Student: The target is the toxin component of a Streptomyces Fic family toxin-antitoxin system.

Its sequence is: MQLTIDRAWLLEIIEQRLQDRPDVVDWGATAAAVARHKDSVFDQVVYPEPHHRAAALLQSLLRIPALSHSNELFALSVAYGFLNMCGLTVSAKAEEVGDLVEATLAGTLDVRQIAEHFRNWTR

The starting minibinder is: MTPEERIEQAYEAVRNGTATRDDRIFLLAAHLFTFIKAGVEEGNLPPEQLEAARERFEAYFARYGASQ

Modelled complex:
């Protein structure tokens, strides 16, 4: 069984991991991230690897902001939390993480490229 | 200034639209540390990760914590 997350898990991240408890201002954005990371086409899972699923979550939540603030920290918390649930430990420099976020927002990285960064940062 | 005061200063700068790159990097470093700490406390990460994360955070605080 492949690990996926749902809306309740996203709400738990908001409550437990983010300072100043942001309001959800776009529930469609949370629904889109949940749907995308577990998507399938012709009975084939689009994102079969944990790193790809984490990358899909990150990209979705960065490009479609769900929260009144802290959307970058939210997207990272969700992606890292997903990788941790899959048994992967993330170790990356804050500057490299910041650069990944900026590139993702600029539209210069796709899910495969984000996943490659996550693969390089996990054990 | 304490790490907690610096974190609050950086969050205030983000809310006000005045955040520098140093503010953003320090917030990321603080967040990554607290995320690993929570993972260790929940049993989802190996305990040795906490000390490594604390050391990294202390280095980031030394670099980014006093400049603003």

Tutor: All structures and binding outcomes here are computed predictions, not measurements.

Student: Would swapping the starting design for the H31L and G39Q variant improve binding?

Tutor: Yes, it is a predicted improvement, and becomes the working design. In helix 2, H31 rests against target R17 and L73 and hydrogen-bonds to S77, whereas leucine only grazes target L73, L76 and S77. Glutamine at 39 reaches target N84, where glycine had no steady contact. Binder L27 and L28 also settle against target L73 and L76, suggesting a better hydrophobic fit, though neither substitution can take sole credit.

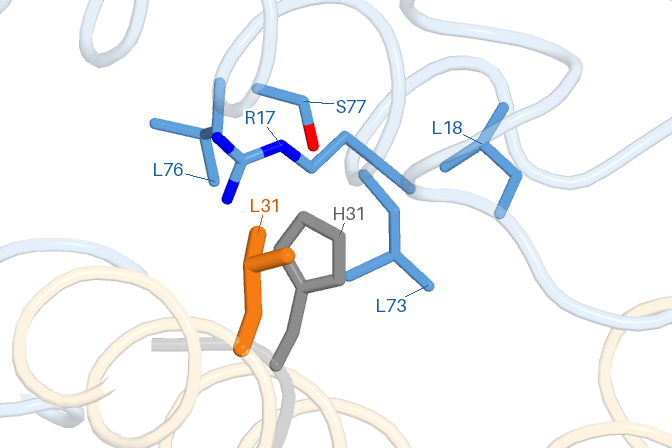
H31L, with the old side chain gray, the new one orange, and target R17, L73, L76 and S77 blue. In every panel, a dashed line is a polar contact in that particular model; a bond that most other predictions lack is treated as absent in the text.

Student: What consequence do L27I and L31S have for binding?

Tutor: Predicted binding becomes much weaker. The two leucines lie by target L73, with binder L31 also near target L76 and S77, but the variant has no reliable pose. Branching closer to the backbone at 27 and a small polar group at 31 may cover this patch poorly.

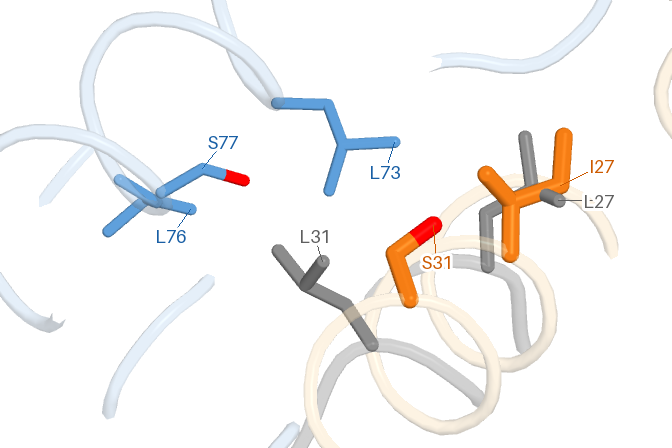
L27I and L31S with target L73, L76 and S77.

Student: Does the A29K and R63H variant bind less or more avidly than the working design?

Tutor: Far less avidly, by prediction. Binder A29 just brushes target A94, and R63 in helix 3 forms a salt bridge with target E95. The variant cannot be placed confidently; lysine may fit badly, and mostly neutral histidine would replace that charge pair poorly.

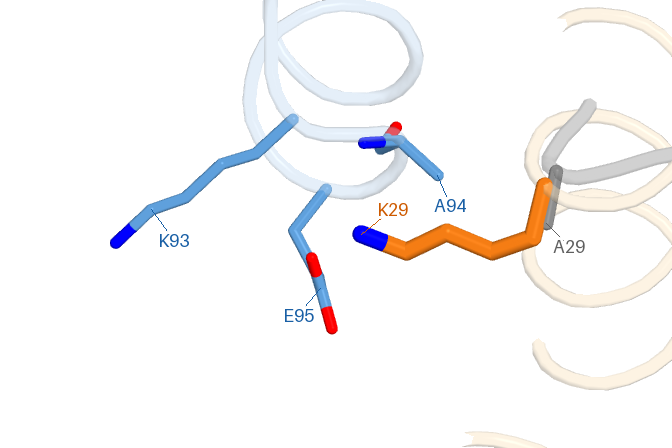
A29K, overlaid on the earlier pose, with target K93, A94 and E95.

Student: Do Y11F and L45D make the binder less effective?

Tutor: Yes, much less effective in the prediction. Y11 in helix 1 lies against target Q19 and L73, and the binder's loop residue L45 against target T89. One substitution removes a hydroxyl and the other introduces a short, charged side chain. Without a trustworthy pose, the cause stays open.

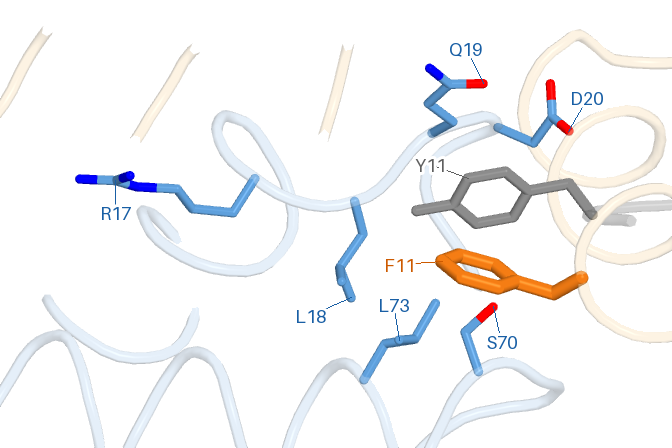
Y11F, overlaid on the earlier pose, with target Q19, D20 and L73.

Student: T34E and R56A: keep or toss?

Tutor: Keep; predicted binding improves greatly, and both join the working design. T34 in helix 2 has no steady target contact, and glutamate only skims target R17. Position 56 in helix 3 has none before or after, while binder F35 gains packing against target G81. An acid near that arginine may help, but the contacts do not explain so large a gain.

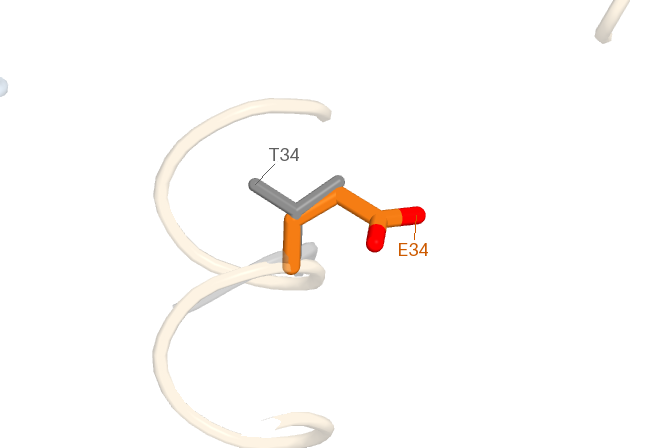
T34E, with no target residue close enough to draw.

Student: Would switching to R24G and F35M improve the working design?

Tutor: No, a large predicted setback, with no dependable pose. In helix 2, R24 forms salt bridges with target E72 and E102, and F35 sits against target S77, Y80 and G81. Glycine removes the charge and may loosen the helix, while methionine gives up the flat aromatic surface.

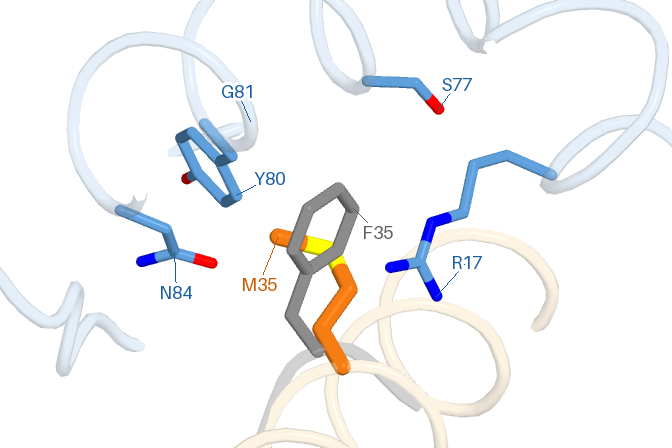
F35M, overlaid on the earlier pose, with target S77, Y80 and G81.

Student: What do Y11E and S67D do to binding?

Tutor: Modelled binding becomes much weaker. Glutamate at 11 still meets target Q19 but loses L73, and binder F35 loses target S77. The binder's loop position 67 makes no steady contact either way. Trading a ring for a charge beside a leucine seems the likelier problem.

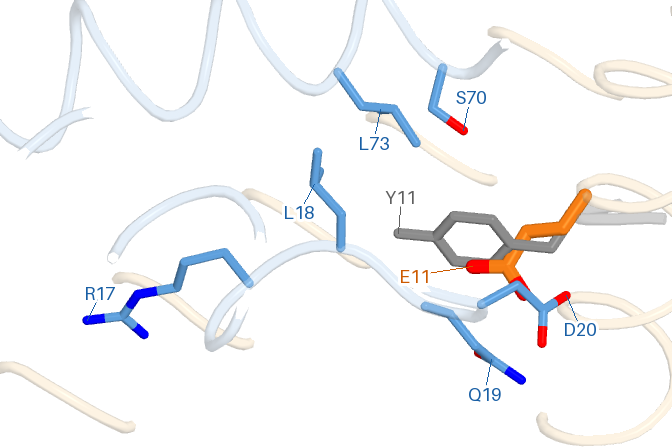
Y11E with target Q19, D20 and L73.

Student: Is binding less or more avid with V14Y and L27F?

Tutor: It is predicted to be far less avid. V14 in helix 1 lightly touches target S70, and binder L27 rests on target L73. Two bulky rings may crowd this area, though the variant's placement is too uncertain to tell.

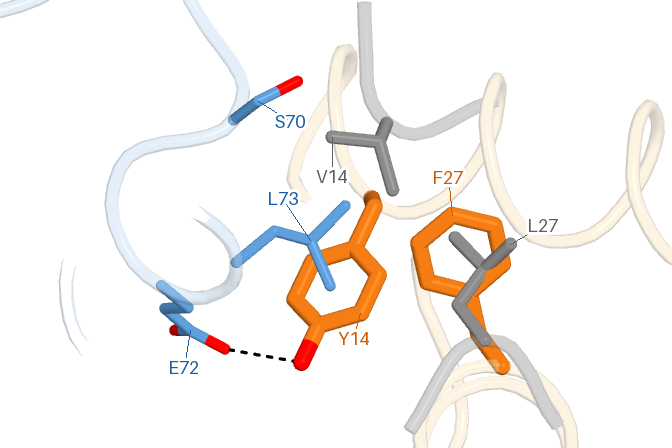
V14Y and L27F with target S70, E72 and L73.

Student: Do E34R and Y60H render the binder less effective?

Tutor: Yes, far less effective, as modelled. Y60 in helix 3 packs against target A94 and hydrogen-bonds to its backbone and to target E95. The shorter histidine loses the backbone bond. Arginine at 34 grazes target R17 and Q19, bringing positive charges together. Either change could contribute.

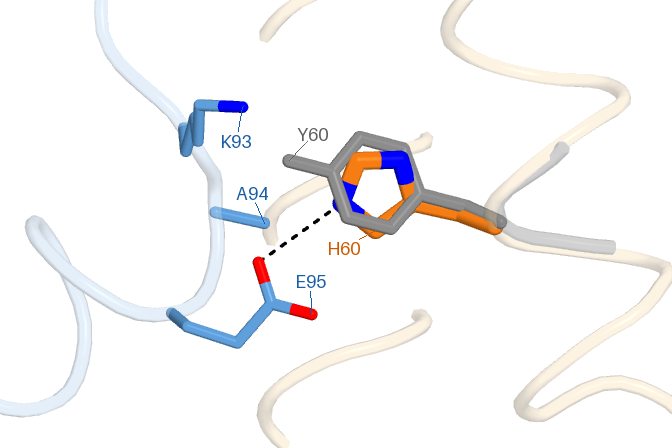
Y60H with target K93, A94 and E95.

Student: Keep or toss Y11F with F35L?

Tutor: Toss; predicted binding worsens. Phenylalanine at 11 preserves packing with target Q19 and L73, but leucine at 35 keeps only target Y80, losing S77 and G81. Binder L31 gains target L73, while binder R15 loses target H69. Reduced coverage at 35 is a plausible cause, though the missing hydroxyl may also matter.

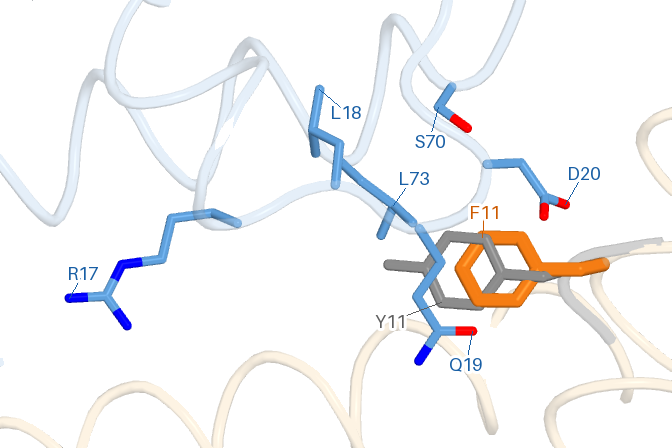
Y11F with target Q19, S70 and L73.

Student: Would pairing Y11F with R63E improve on the working design?

Tutor: No, the prediction is a large setback. Binder F11 again retains target Q19 and L73. At 63, an arginine that now only brushes target E95 becomes an acid close to that acid. Repulsion could explain why this trial fares worse than the previous one, which shares Y11F.

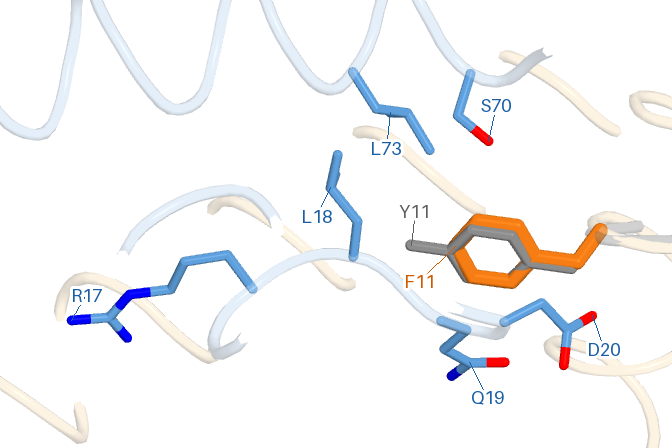
Y11F with target L18, Q19 and L73.

Student: How do Y11E and A38S affect binding?

Tutor: Computed binding becomes much weaker. Glutamate at 11 loses target L73 and sits near the like charge of target D20. Serine at 38, in helix 2, turns a faint contact with target R17 into a hydrogen bond. Both Y11E variants fare badly despite different partners, suggesting that an acid does not suit position 11.

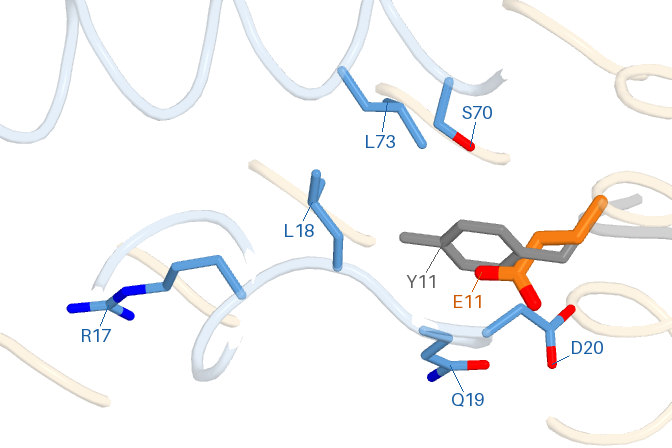
Y11E with target R17, Q19, D20 and L73.

Student: Does the V14H and A29F variant bind less or more avidly?

Tutor: Less avidly, by prediction. Histidine at 14 loses the light touch on target S70, while the ring at 29 packs against target A94 and V97. The pose shifts: binder L28 and L31 gain packing, but binder Y11 leaves target Q19 and L73. New contacts along helix 2 apparently come at the expense of helix 1.

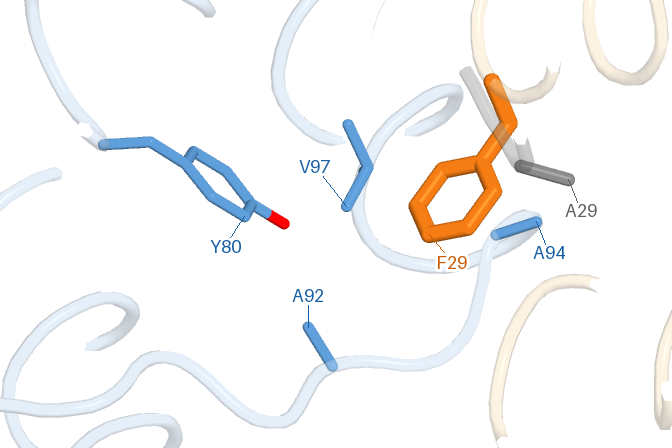
A29F with target Y80, A94 and V97.

Student: Is the binder less effective with R24K and L31Y?

Tutor: Yes, it is expected to be much less effective. Lysine at 24 keeps the salt bridge to target E72 but not E102. Tyrosine at 31 presses on target S77, while binder F35 loses that residue and binder L27 loses target L73. The larger ring may displace its neighbours, and lysine lacks arginine's broad charged group.

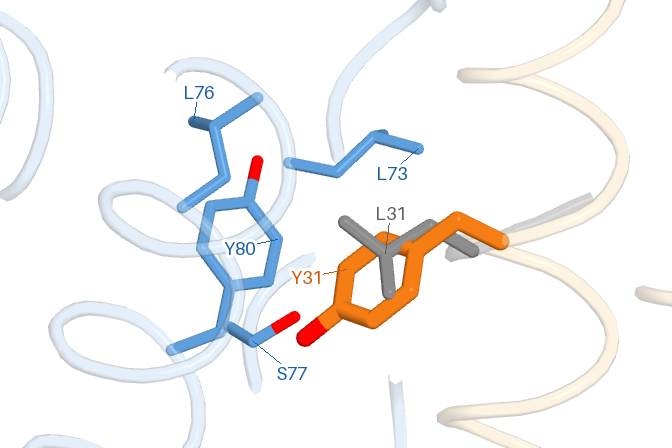
L31Y with target L73, L76, S77 and Y80.

Student: R24E and L31T: keep or toss?

Tutor: Toss; predicted binding worsens sharply, and no credible pose emerges. Reversing the charge at 24 probably repels its former partners, target E72 and E102. Threonine at 31 also offers less hydrophobic surface to target L73 and L76.

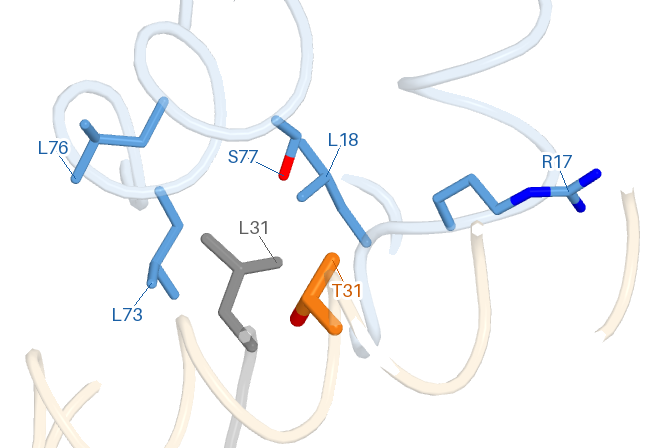
L31T with target L73, L76 and S77.

Student: Would adopting L28A and Q39F be an improvement?

Tutor: No, a major predicted setback. L28 in helix 2 nestles against target L76 and V97, and binder Q39 against target N84. Alanine may leave a hydrophobic gap, while phenylalanine puts a nonpolar ring by a polar residue. The variant's pose is too doubtful to confirm either idea.

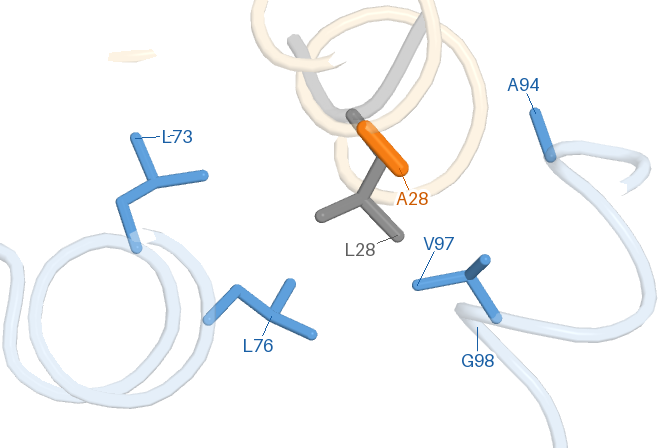
L28A with target L76, A94 and V97.

Student: What consequence do L28I and L45E have?

Tutor: Predicted binding becomes stronger, and both enter the working design. Isoleucine at 28 retains target L76 and V97 and adds A94. Glutamate at 45 still packs against target T89, now hydrogen-bonds to it, and forms a salt bridge with target R123. Binder Q49 also bonds to that arginine, although binder Y60 loses its bond to target E95. Glutamate may reach where the earlier aspartate could not, but neither was tried alone.

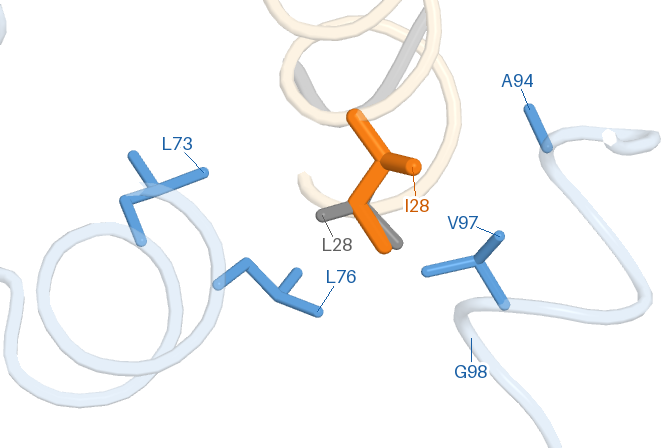
L28I with target L76, A94 and V97.

Student: With Q39H and E45Q, is binding less or more avid?

Tutor: Less avid, as computed. Histidine at 39 preserves glutamine's packing against target N84 and hydrogen bond to T89, and adds packing against target G87 and T89. Glutamine at 45 holds target T89 but loses the salt bridge to R123, and binder Q49 loses its bond there too. The lost charge pair seems to outweigh the added packing.

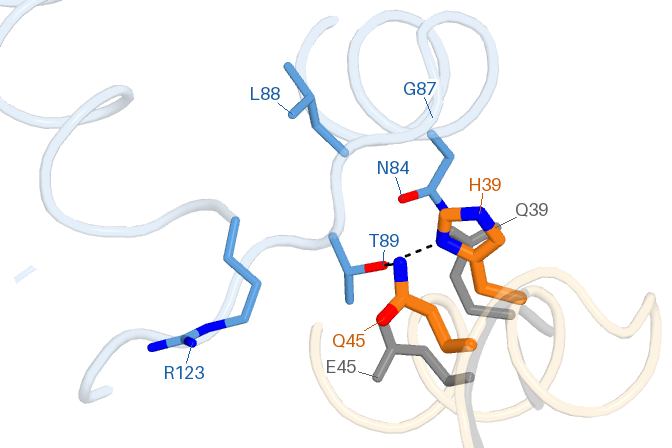
Q39H and E45Q with target N84, G87, T89 and R123.

Student: Do I36T and Q39E make the binder less effective?

Tutor: No, about equally effective by prediction, so the working design stays. Threonine at 36, in helix 2, loses faint contacts with target T89 and V90. Glutamate at 39 keeps target N84 but drops the hydrogen bond to T89, and binder Q49 lets go of target R123. These contacts appear to matter little here.

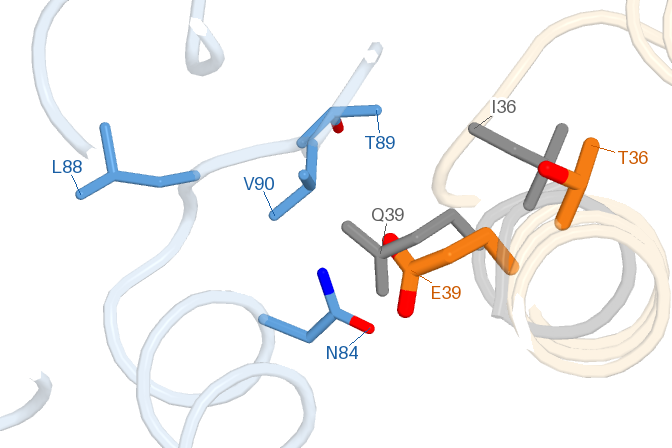
I36T and Q39E with target N84, T89 and V90.

Student: Which design is best overall?

Tutor: The one carrying L28I, H31L, T34E, G39Q, L45E and R56A. It is predicted to bind far better than the start, with a confidently modelled interface.

Its sequence is: MTPEERIEQAYEAVRNGTATRDDRIFLIAALLFEFIKAQVEEGNEPPEQLEAAREAFEAYFARYGASQ

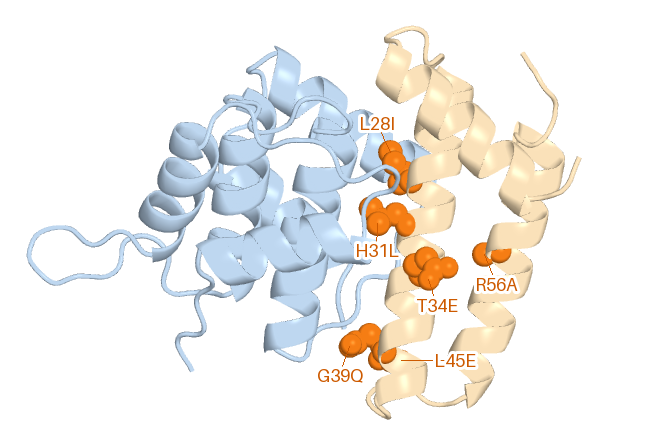
The final complex, with the target pale blue, the binder pale orange, and side chains that differ from the start as orange spheres.

Student: What does this target want from a binder?

Tutor: The predictions favor a hydrophobic face on helix 2. Medium aliphatic side chains at 27, 28, 31 and 32 cover target L73, L76, Y80, A94 and V97, and phenylalanine at 35 spans target R17, S77, Y80 and G81. On the flanks, they favor tyrosine at 11 against target Q19 and L73, and tyrosine at 60 reaching the backbone of target A94.

They also favor complementary charges: arginine at 24 for target E72 and glutamate at 45 for target R123. Binder R15 pairs with target D20, and binder R21 with target D99 and E102, though neither is varied. Since substitutions come in pairs, the lessons for single positions are inferences, but the predictions argue against acids at 11, 24 or 63, small side chains at 28 or 31, and bulky rings at 14, 27, 29 or 31.